# Antibody swaps against a DUF2922 domain-containing protein

Target, a DUF2922 domain-containing protein from Sporolactobacillus: MKRLNLVFLNQQGKSVTLTLNDPVEPADPAAIKAAMAEIVTQNVFISTGGELTQAKSARISENITTPISIA

Starting antibody Fv, numbered sequentially along each chain: VH: QVQLVESGGGLVKPGGSLRLSCAASGFKISILTINWVRQAPGKGLEWVGRIYFMSPSGTTDHAAPVKGRFAISRDDSENTLYLQMNSLKTEDTAVYYCTTLWILDDDPHYKLKDVWGQGTMVTVSS VL: DIQMTQSPSSLSASVGDRVTITCRAGQSVDDDLNWYQQKPGKAPKLLIYAADKLQSGVPSRFSGSGSGTDFTLTISSLQREDFATYYCQQYERRLSFGGGTKVEIK

Backbone model:
């Protein structure tokens, strides 16, 4: 399963990640950059360390689990 | 305060069309992925489709029963999401909700925001 | 799509009872699972997210457990206001809901 991770800095300078499952692929870097800028401007997300103040990075991550039988 | 309000439901004959609206307030709808979910009378919840956030082309995804018949679009100037329903069938009779869900990973705890509208009723009947 | 099988479909219980509702996913959804409460004529209300995390404002008598494919919602001491229908919902890939569990007064 793939996740889009949008990393921001908050008012305390700490990283905060907004996560969306099942992202659109391939990623559109310009659209993601614009989305993150708008998220900061709209200020609708509240973190423990205050408002989101700037976009830091974005990535798609994927966890792969391979079960190992011990029966 | 973040709100979603659906409208445009009504009575329509099989084979007909109807357009539902989902008006957002307290935020721009373009910054969130928004889902349509429906519930037939006396039945459970069923995912219908979604429009992805900040997609200029309006990238969408639909459940199999409605694929090719329903289309989701967004009007950023009106801050409104639409569900265009074509070739309606009696099994499309339901209350339709728009909803959004996101997770903010805030060390050490996750925070989640869950917003639902109140729904709009669509009846497809002869 | 990931099929969600919820059981029981209905149950009768008294105030003070411990209630357990289960949900099984057709494939692993990790911990990407929500529980909702819905009363007649209302939109669903989120109770539990990420399988076991209590949403803000939800009473501590509600708890969730499980991961992967098997999940449980527990109400430790049922209250009068808890008579409702409960749904599980996965968000690992698209969205899908369990069939619901109606909790009725015995």
């Amino acid at each position: 399963m793939k996740r889009l991770n949008l990393v921001f800095l908050n008012q305390q300078g700490k990283s905060v990640t907004l996560t969306l499952n099942d992202p659109v692929e391939p990623a559109d870097p310009a659209a993601i950059k614009a989305a993150m800028a708008e998220i900061v401007t709209q200020n609708v997300f509240i973190s423990t360390g205050g408002e989101l103040t700037q976009a830091k990075s974005a990535r798609i991550s994927e966890n792969i689990t391979t079960p190992i039988s011990i029966a | 305060q973040v709100q979603l309000v659906e409208s445009g439901g009504g009575l329509v004959k099989p084979g007909g069309s109807l357009r539902l609206s989902c008006a957002a307030s307290g935020f721009k709808i373009s910054i969130l992925t928004i889902n349509w979910v429906r519930q037939a009378p006396g039945k459970g919840l069923e995912w219908v489709g979604r429009i992805y956030f900040m997609s200029p082309s309006g990238t969408t995804d639909h459940a199999a029963p409605v694929k090719g018949r329903f289309a989701i679009s967004r009007d950023d100037s009106e801050n409104t999401l639409y569900l265009q329903m074509n070739s309606l069938k009696t099994e499309d009779t339901a209350v339709y909700y728009c909803t959004t869900l996101w997770i903010l990973d805030d060390d050490p705890h996750y925070k989640l925001k869950d917003v639902w509208g109140q729904g709009t009723m669509v009846t497809v009947s002869s | 799509d990931i099929q969600m099988t919820q059981s029981p479909s209905s149950l009768s219980a008294s105030v003070g009872d411990r209630v357990t509702i289960t949900c099984r996913a057709g494939q692993s959804v990790d911990d990407d699972l929500n529980w909702y409460q819905q009363k007649p004529g209302k939109a669903p209300k989120l109770l539990i997210y990420a399988a076991d995390k209590l949403q803000s404002g939800v009473p501590s008598r509600f708890s969730g457990s499980g991961s992967g494919t098997d999940f449980t919602l527990t109400i430790s001491s049922l209250q009068r206001e808890d008579f409702a229908t409960y749904y599980c919902q996965q968000y690992e890939r698209r969205l899908s809901f369990g069939g619901g569990t109606k909790v009725e007064i015995k």

All structures and outcomes here were predicted rather than measured, and real binding may differ.

## Round 1: heavy L104E

Heavy L104, in CDR-H3, lay against target V16 and L18 and was swapped for glutamate. The variant was predicted to bind more weakly, so the starting design remained the incumbent. It could not be placed reliably, but a charge probably suited this hydrophobic strand surface poorly.

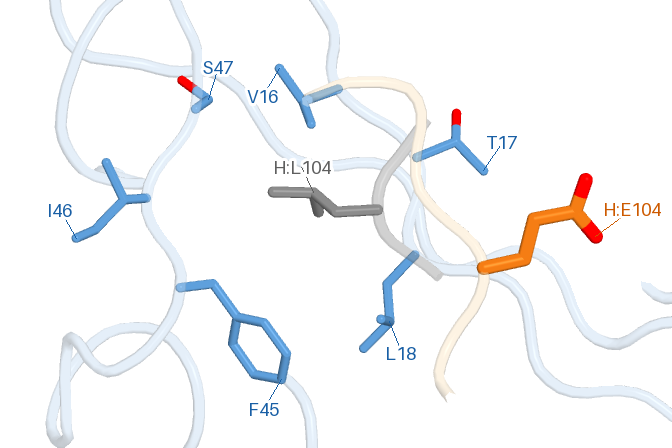
Heavy L104E is overlaid on the earlier pose near target V16, L18 and F45, with the old side chain gray, the new orange and target residues blue. Throughout, dashed lines are the polar contacts of just the one model drawn; the text goes by what most predictions agree on, which may be fewer bonds.

## Round 2: heavy F53Y + light R94D

Tyrosine replaced heavy F53, which nestled among target L4, L6, L20 and A35, and aspartate replaced light R94, whose backbone hydrogen-bonded to target D22. The predicted loss was large, and both were discarded. No trustworthy pose emerged; a buried hydroxyl or repulsion from target D22 could have been responsible.

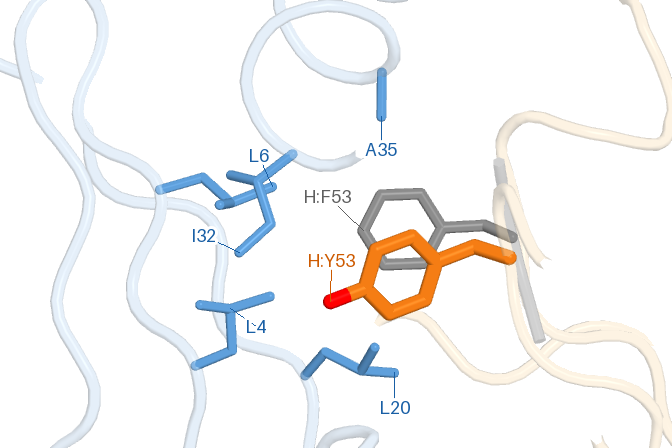
Heavy F53Y is shown among target L4, L6, L20 and A35.

## Round 3: heavy F27L + Y52H + K111W + light Y91D

Heavy F27 grazed target Q42 and V44, and heavy K111 grazed target I46. Heavy Y52 touched target P23 and V24 and hydrogen-bonded to the D22 backbone, while light Y91's backbone bonded to target N21. Swapping all four was predicted to be harmless, and the incumbent stayed.

Heavy L27 met target V44, heavy H52 retained only target V24, and heavy W111 had no steady partner. Light D91 bonded to target N21, and light E92 to the target M1 backbone. Gains and losses may have cancelled.

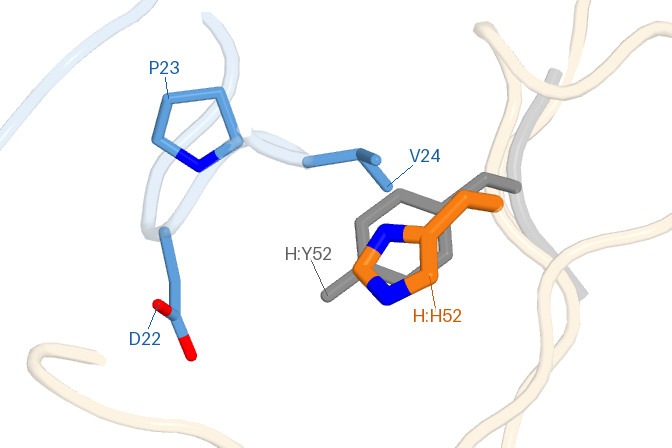
Heavy Y52H appears beside target D22, P23 and V24.

## Round 4: heavy W102V + K111Y

Heavy W102, resting on target L18 and F45, became valine; heavy K111, near target I46, became tyrosine. The pair was computed to be unfavorable and was dropped. Valine kept both partners and tyrosine reached target F45, so the contacts offered no clear explanation, although valine presumably buried less surface.

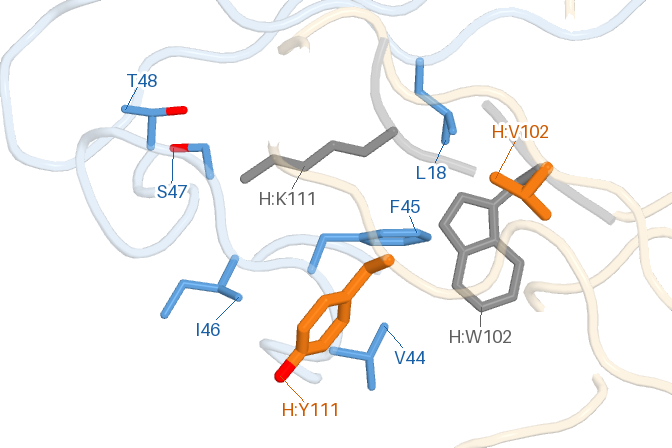
Heavy W102V + K111Y is shown with target L18, F45 and I46.

## Round 5: heavy I31L + F53P

Leucine replaced heavy I31, which touched the target helix at E38, I39 and Q42, and proline replaced heavy F53 in its hydrophobic hollow. This design was predicted to bind more tightly and became the incumbent.

Heavy L31 covered target A35, E38 and I39. Proline only skimmed target L20 and V24, and heavy Y52 lost its hydrogen bond, but heavy M54 gained target L6, A31 and I32. Removing the aromatic ring may have let methionine settle in, though neither swap was tested alone.

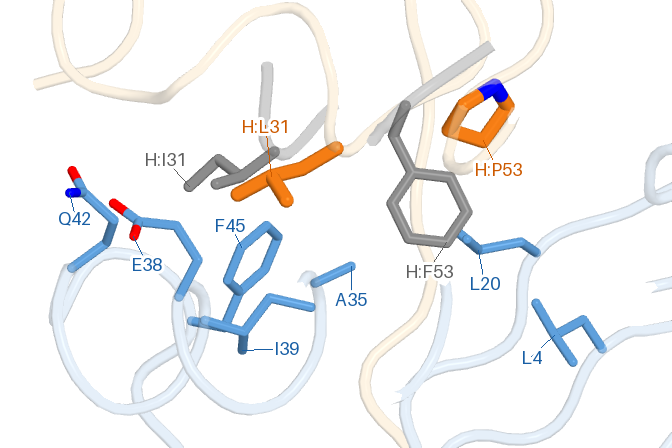
Heavy I31L + F53P appears with target L20, A35, E38 and I39.

## Round 6: heavy L101Y + P108G

Heavy L101 and P108, neither in steady contact with the target, became tyrosine and glycine. A predicted gain followed, and both were carried forward. Tyrosine brushed target N21 and glycine stayed clear, while heavy M54 gained target L20 and heavy L104 lost target S47. The benefit may have come indirectly, through the shape of CDR-H3.

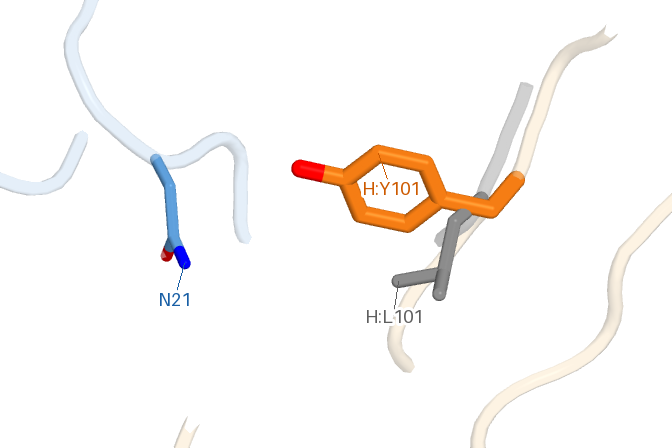
Heavy L101Y is drawn beside target N21.

## Round 7: heavy I103Y

Heavy I103, which leaned on target T19 and paired with its backbone, became tyrosine. The variant was expected to be a weaker binder and was set aside. Backbone pairing survived and the ring reached target N21, but light D32 and Y91 lost their hydrogen bonds to that residue, suggesting crowding.

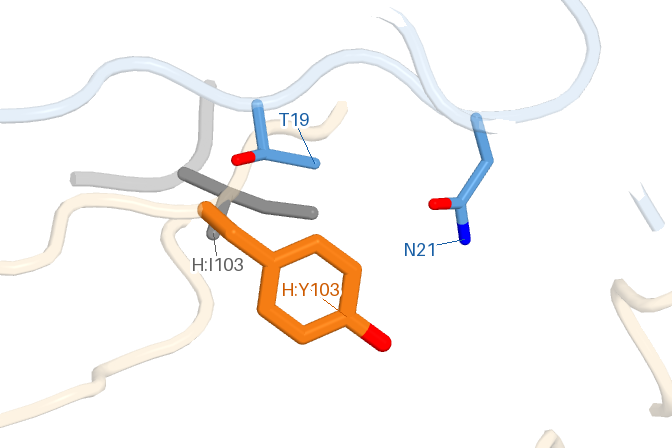
Heavy I103Y is shown with target T19 and N21.

## Round 8: heavy K28N + light D32L

Asparagine replaced heavy K28, salt-bridged to target E38, and leucine replaced light D32, which bonded to target R3 and N21. Predicted binding hardly changed, and the incumbent stood. Asparagine grazed target E38 and Q42, while leucine met target M1. The lost salt bridges were perhaps worth little, or were offset by new packing.

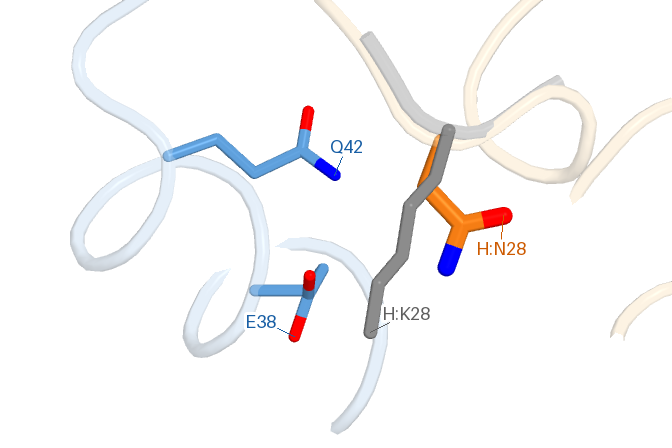
Heavy K28N appears near target E38 and Q42.

## Round 9: heavy P53L + S55V

Heavy P53, skimming target L20 and V24, became leucine; heavy S55, skimming target A31, became valine. The swaps were computed to be neutral and were not kept. Valine reached target D28 and A31. Leucine took up target L20 as heavy M54 released it, apparently just trading contacts.

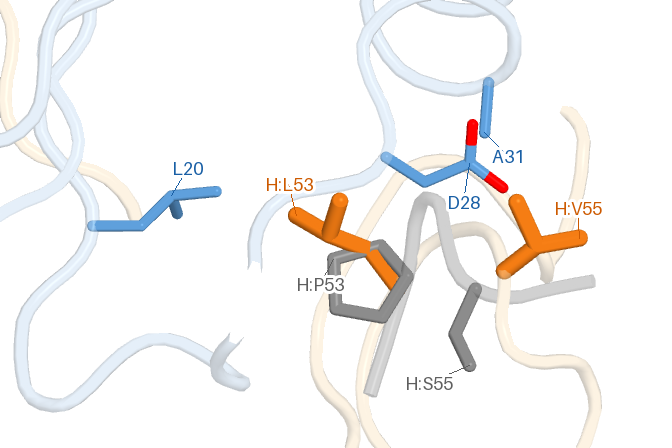
Heavy P53L + S55V is drawn with target L20, D28 and A31.

## Round 10: heavy G26K

Lysine replaced heavy G26, which lay just within reach of target V44. The swap was predicted to be harmless but was not adopted. Contact remained marginal, probably because this position sat at the interface rim.

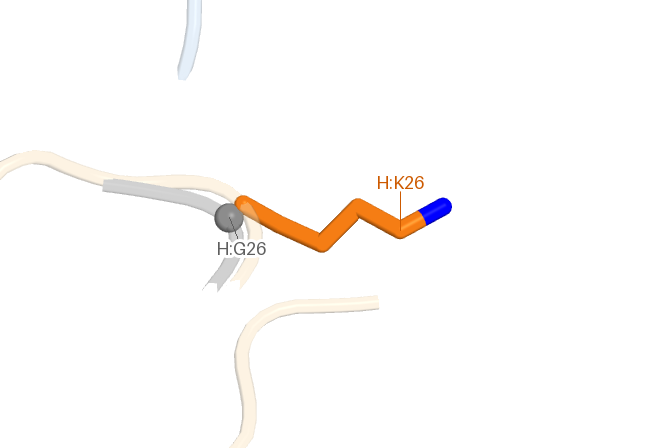
Heavy G26K is shown with no target residue close enough to draw.

## Round 11: heavy P56T + W102I

Heavy P56, against target A31, became threonine, and heavy W102, against target L18 and F45, became isoleucine. The design was predicted to bind far more weakly and was rejected. Its placement was uncertain. As in round 4, losing the broad tryptophan ring may have mattered, as might loosening CDR-H2.

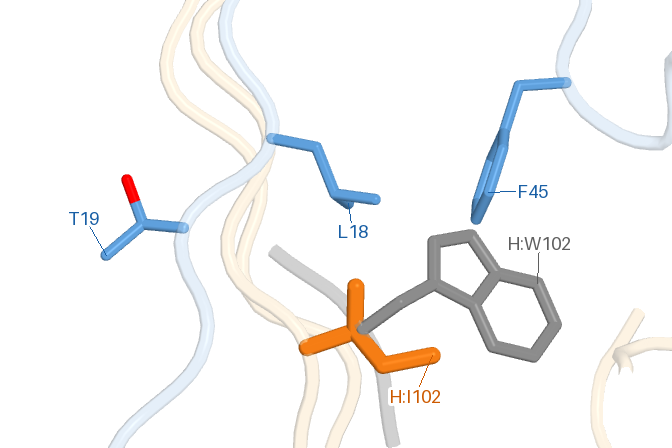
Heavy W102I appears with target L18, T19 and F45.

## Round 12: heavy D106H + light E92Y

Histidine replaced heavy D106, which touched target S47 and hydrogen-bonded to T48. Tyrosine replaced light E92, which touched target M1 and salt-bridged R3. With no predicted gain or loss, the incumbent remained. Histidine still bonded to target T48 and added K14 and V16, perhaps compensating for lost polar contacts; tyrosine kept only target M1.

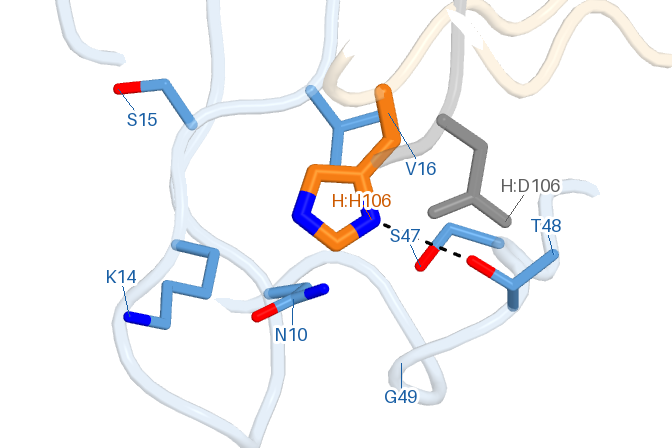
Heavy D106H is shown among target K14, V16, S47 and T48.

## Round 13: heavy D105T

Heavy D105, paired backbone to backbone with target T17, became threonine. This was computed to be favorable, giving a new incumbent. The unchanged contact did not explain why. Threonine's preference for extended conformations may have steadied the pairing, or shedding the charge may have eased desolvation.

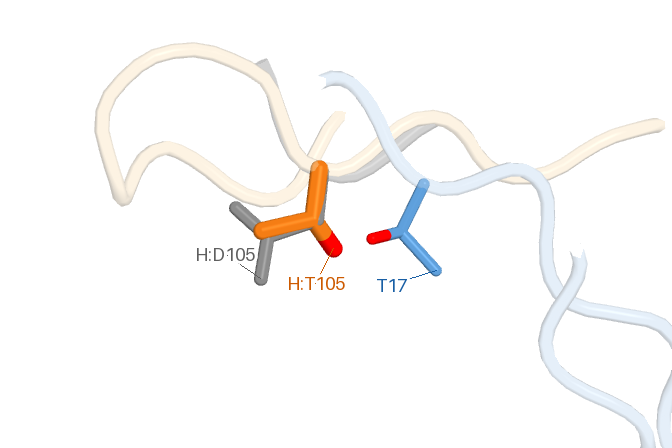
Heavy D105T is drawn alongside target T17.

## Round 14: heavy Y52H + M54I + S55K + light E92A

Before these swaps, heavy Y52 touched target P23 and V24, heavy M54 spanned target L6, L20, A31, I32 and A35, and heavy S55 met target V24. Light E92 engaged target M1 and R3. The combination was predicted to be helpful, and all four were kept.

Histidine held target V24, isoleucine covered target A31, I32 and A35, lysine reached target D28, and alanine retained target M1. Light D30 gained target M1 and N63, while light R94 lost its bond to target D22. A less flexible side chain on the helix and a positive charge near an aspartate were plausible, unseparated contributors.

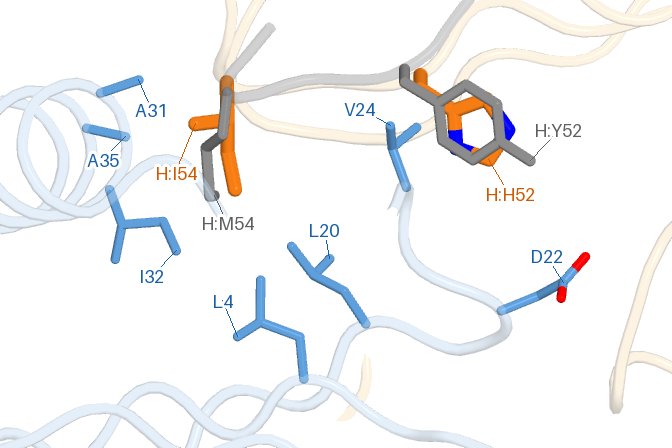
Heavy Y52H + M54I appears with target V24, A31, I32 and A35.

## Round 15: heavy L104G + light R94Y

Glycine replaced heavy L104, by then against target L18 and F45, and tyrosine replaced light R94, which grazed target D22. A large predicted loss left the incumbent in place. Tyrosine's backbone bonded to target D22, but glycine scarcely reached target T17 and L18, and heavy L32 lost target F45. Uncovering this hydrophobic patch was the likelier cause.

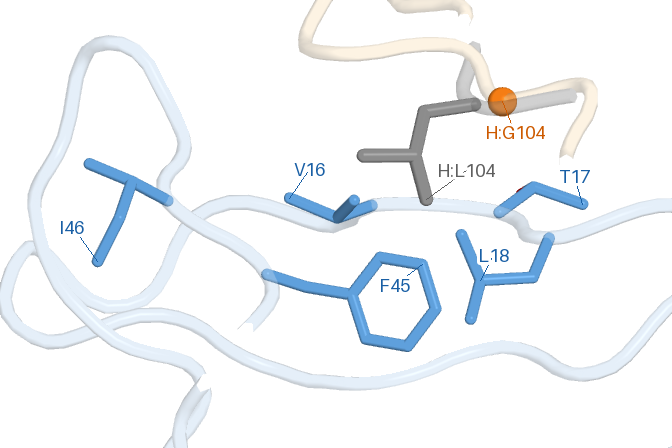
Heavy L104G is shown near target T17, L18 and F45.

## Round 16: heavy L31S + L32R

Heavy L31, on target A35, E38 and I39, became serine, and heavy L32, on target F45, became arginine. The variant was expected to be a far weaker binder and was discarded. Neither new residue held a steady contact and the pose shifted, probably because polar side chains could not replace the hydrophobic anchors.

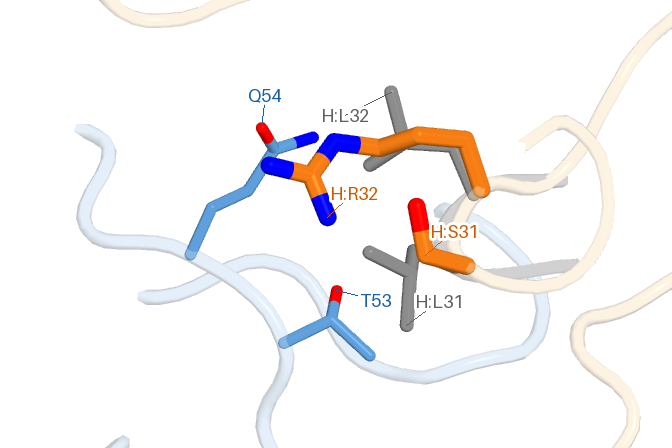
Heavy L31S + L32R appears near target T53 and Q54, with the old binder overlaid on the new pose.

## Round 17: heavy I54T + L104Y

Threonine replaced heavy I54, on target A31, I32 and A35, and tyrosine replaced heavy L104, on target L18 and F45. The pair was predicted to be harmful and was dropped. Tyrosine kept both partners, but threonine disengaged and CDR-H1 lost contacts with target E38, V44 and F45. Either added polarity or added bulk could have unsettled the fit.

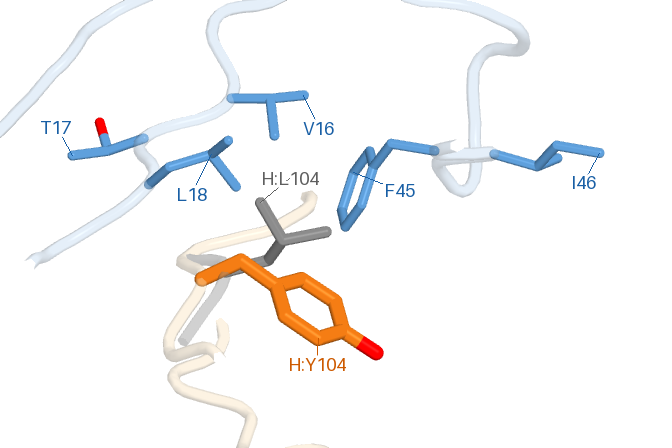
Heavy L104Y is drawn with target V16, L18 and F45.

## Round 18: heavy K28R + light Q55E

Heavy K28, against target E38 and Q42, became arginine; light Q55, without a steady partner, became glutamate. Computed binding was about the same, and neither was kept. Arginine reproduced lysine's contacts and glutamate made none, which probably explained the indifference.

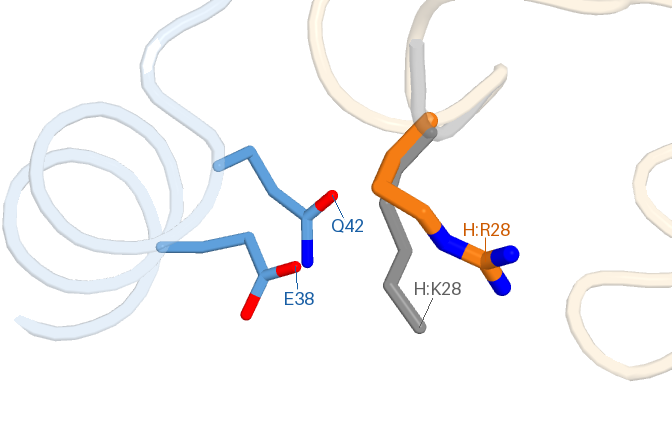
Heavy K28R is shown beside target E38 and Q42.

## The resulting design

The round 14 incumbent was the best overall and was predicted to bind far more tightly than the start, with a confidently modelled interface. It carried heavy I31L + Y52H + F53P + M54I + S55K + L101Y + D105T + P108G and light E92A.

Final sequence: VH: QVQLVESGGGLVKPGGSLRLSCAASGFKISLLTINWVRQAPGKGLEWVGRIHPIKPSGTTDHAAPVKGRFAISRDDSENTLYLQMNSLKTEDTAVYYCTTYWILTDDGHYKLKDVWGQGTMVTVSS VL: DIQMTQSPSSLSASVGDRVTITCRAGQSVDDDLNWYQQKPGKAPKLLIYAADKLQSGVPSRFSGSGSGTDFTLTISSLQREDFATYYCQQYARRLSFGGGTKVEIK

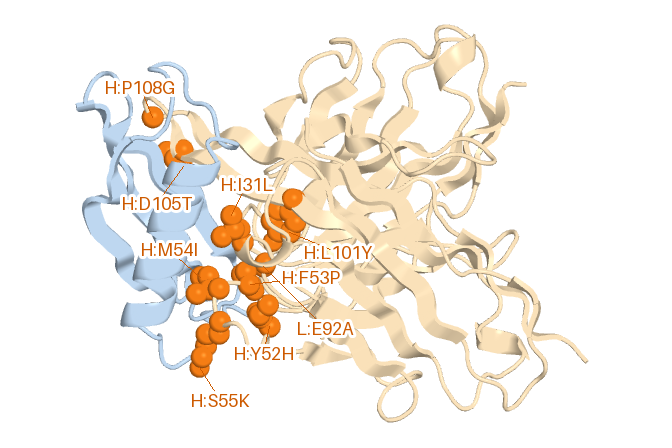
The whole complex shows the target pale blue, the binder pale orange and the changed side chains as orange spheres.

## What the target wanted

The predictions favored hydrophobic cover of two target surfaces: aliphatic heavy L31 and I54 on the helix around A35, and heavy L32, W102 and L104 on the patch formed by L18 and F45. They also favored backbone pairing with target T17 and T19 through the β-branched heavy T105 and I103. Polar partners completed the site: heavy R50 for target D22, heavy D106 for target T48, and light D30, D32 and Y91 around target R3 and N21.

Heavy positions 26 and 28 tolerated the changes tried, and several salt bridges appeared replaceable. The predictions argued against making the hydrophobic anchors charged, polar or much smaller, though mostly through combined swaps, and against a bulky ring at heavy 103 beside target N21.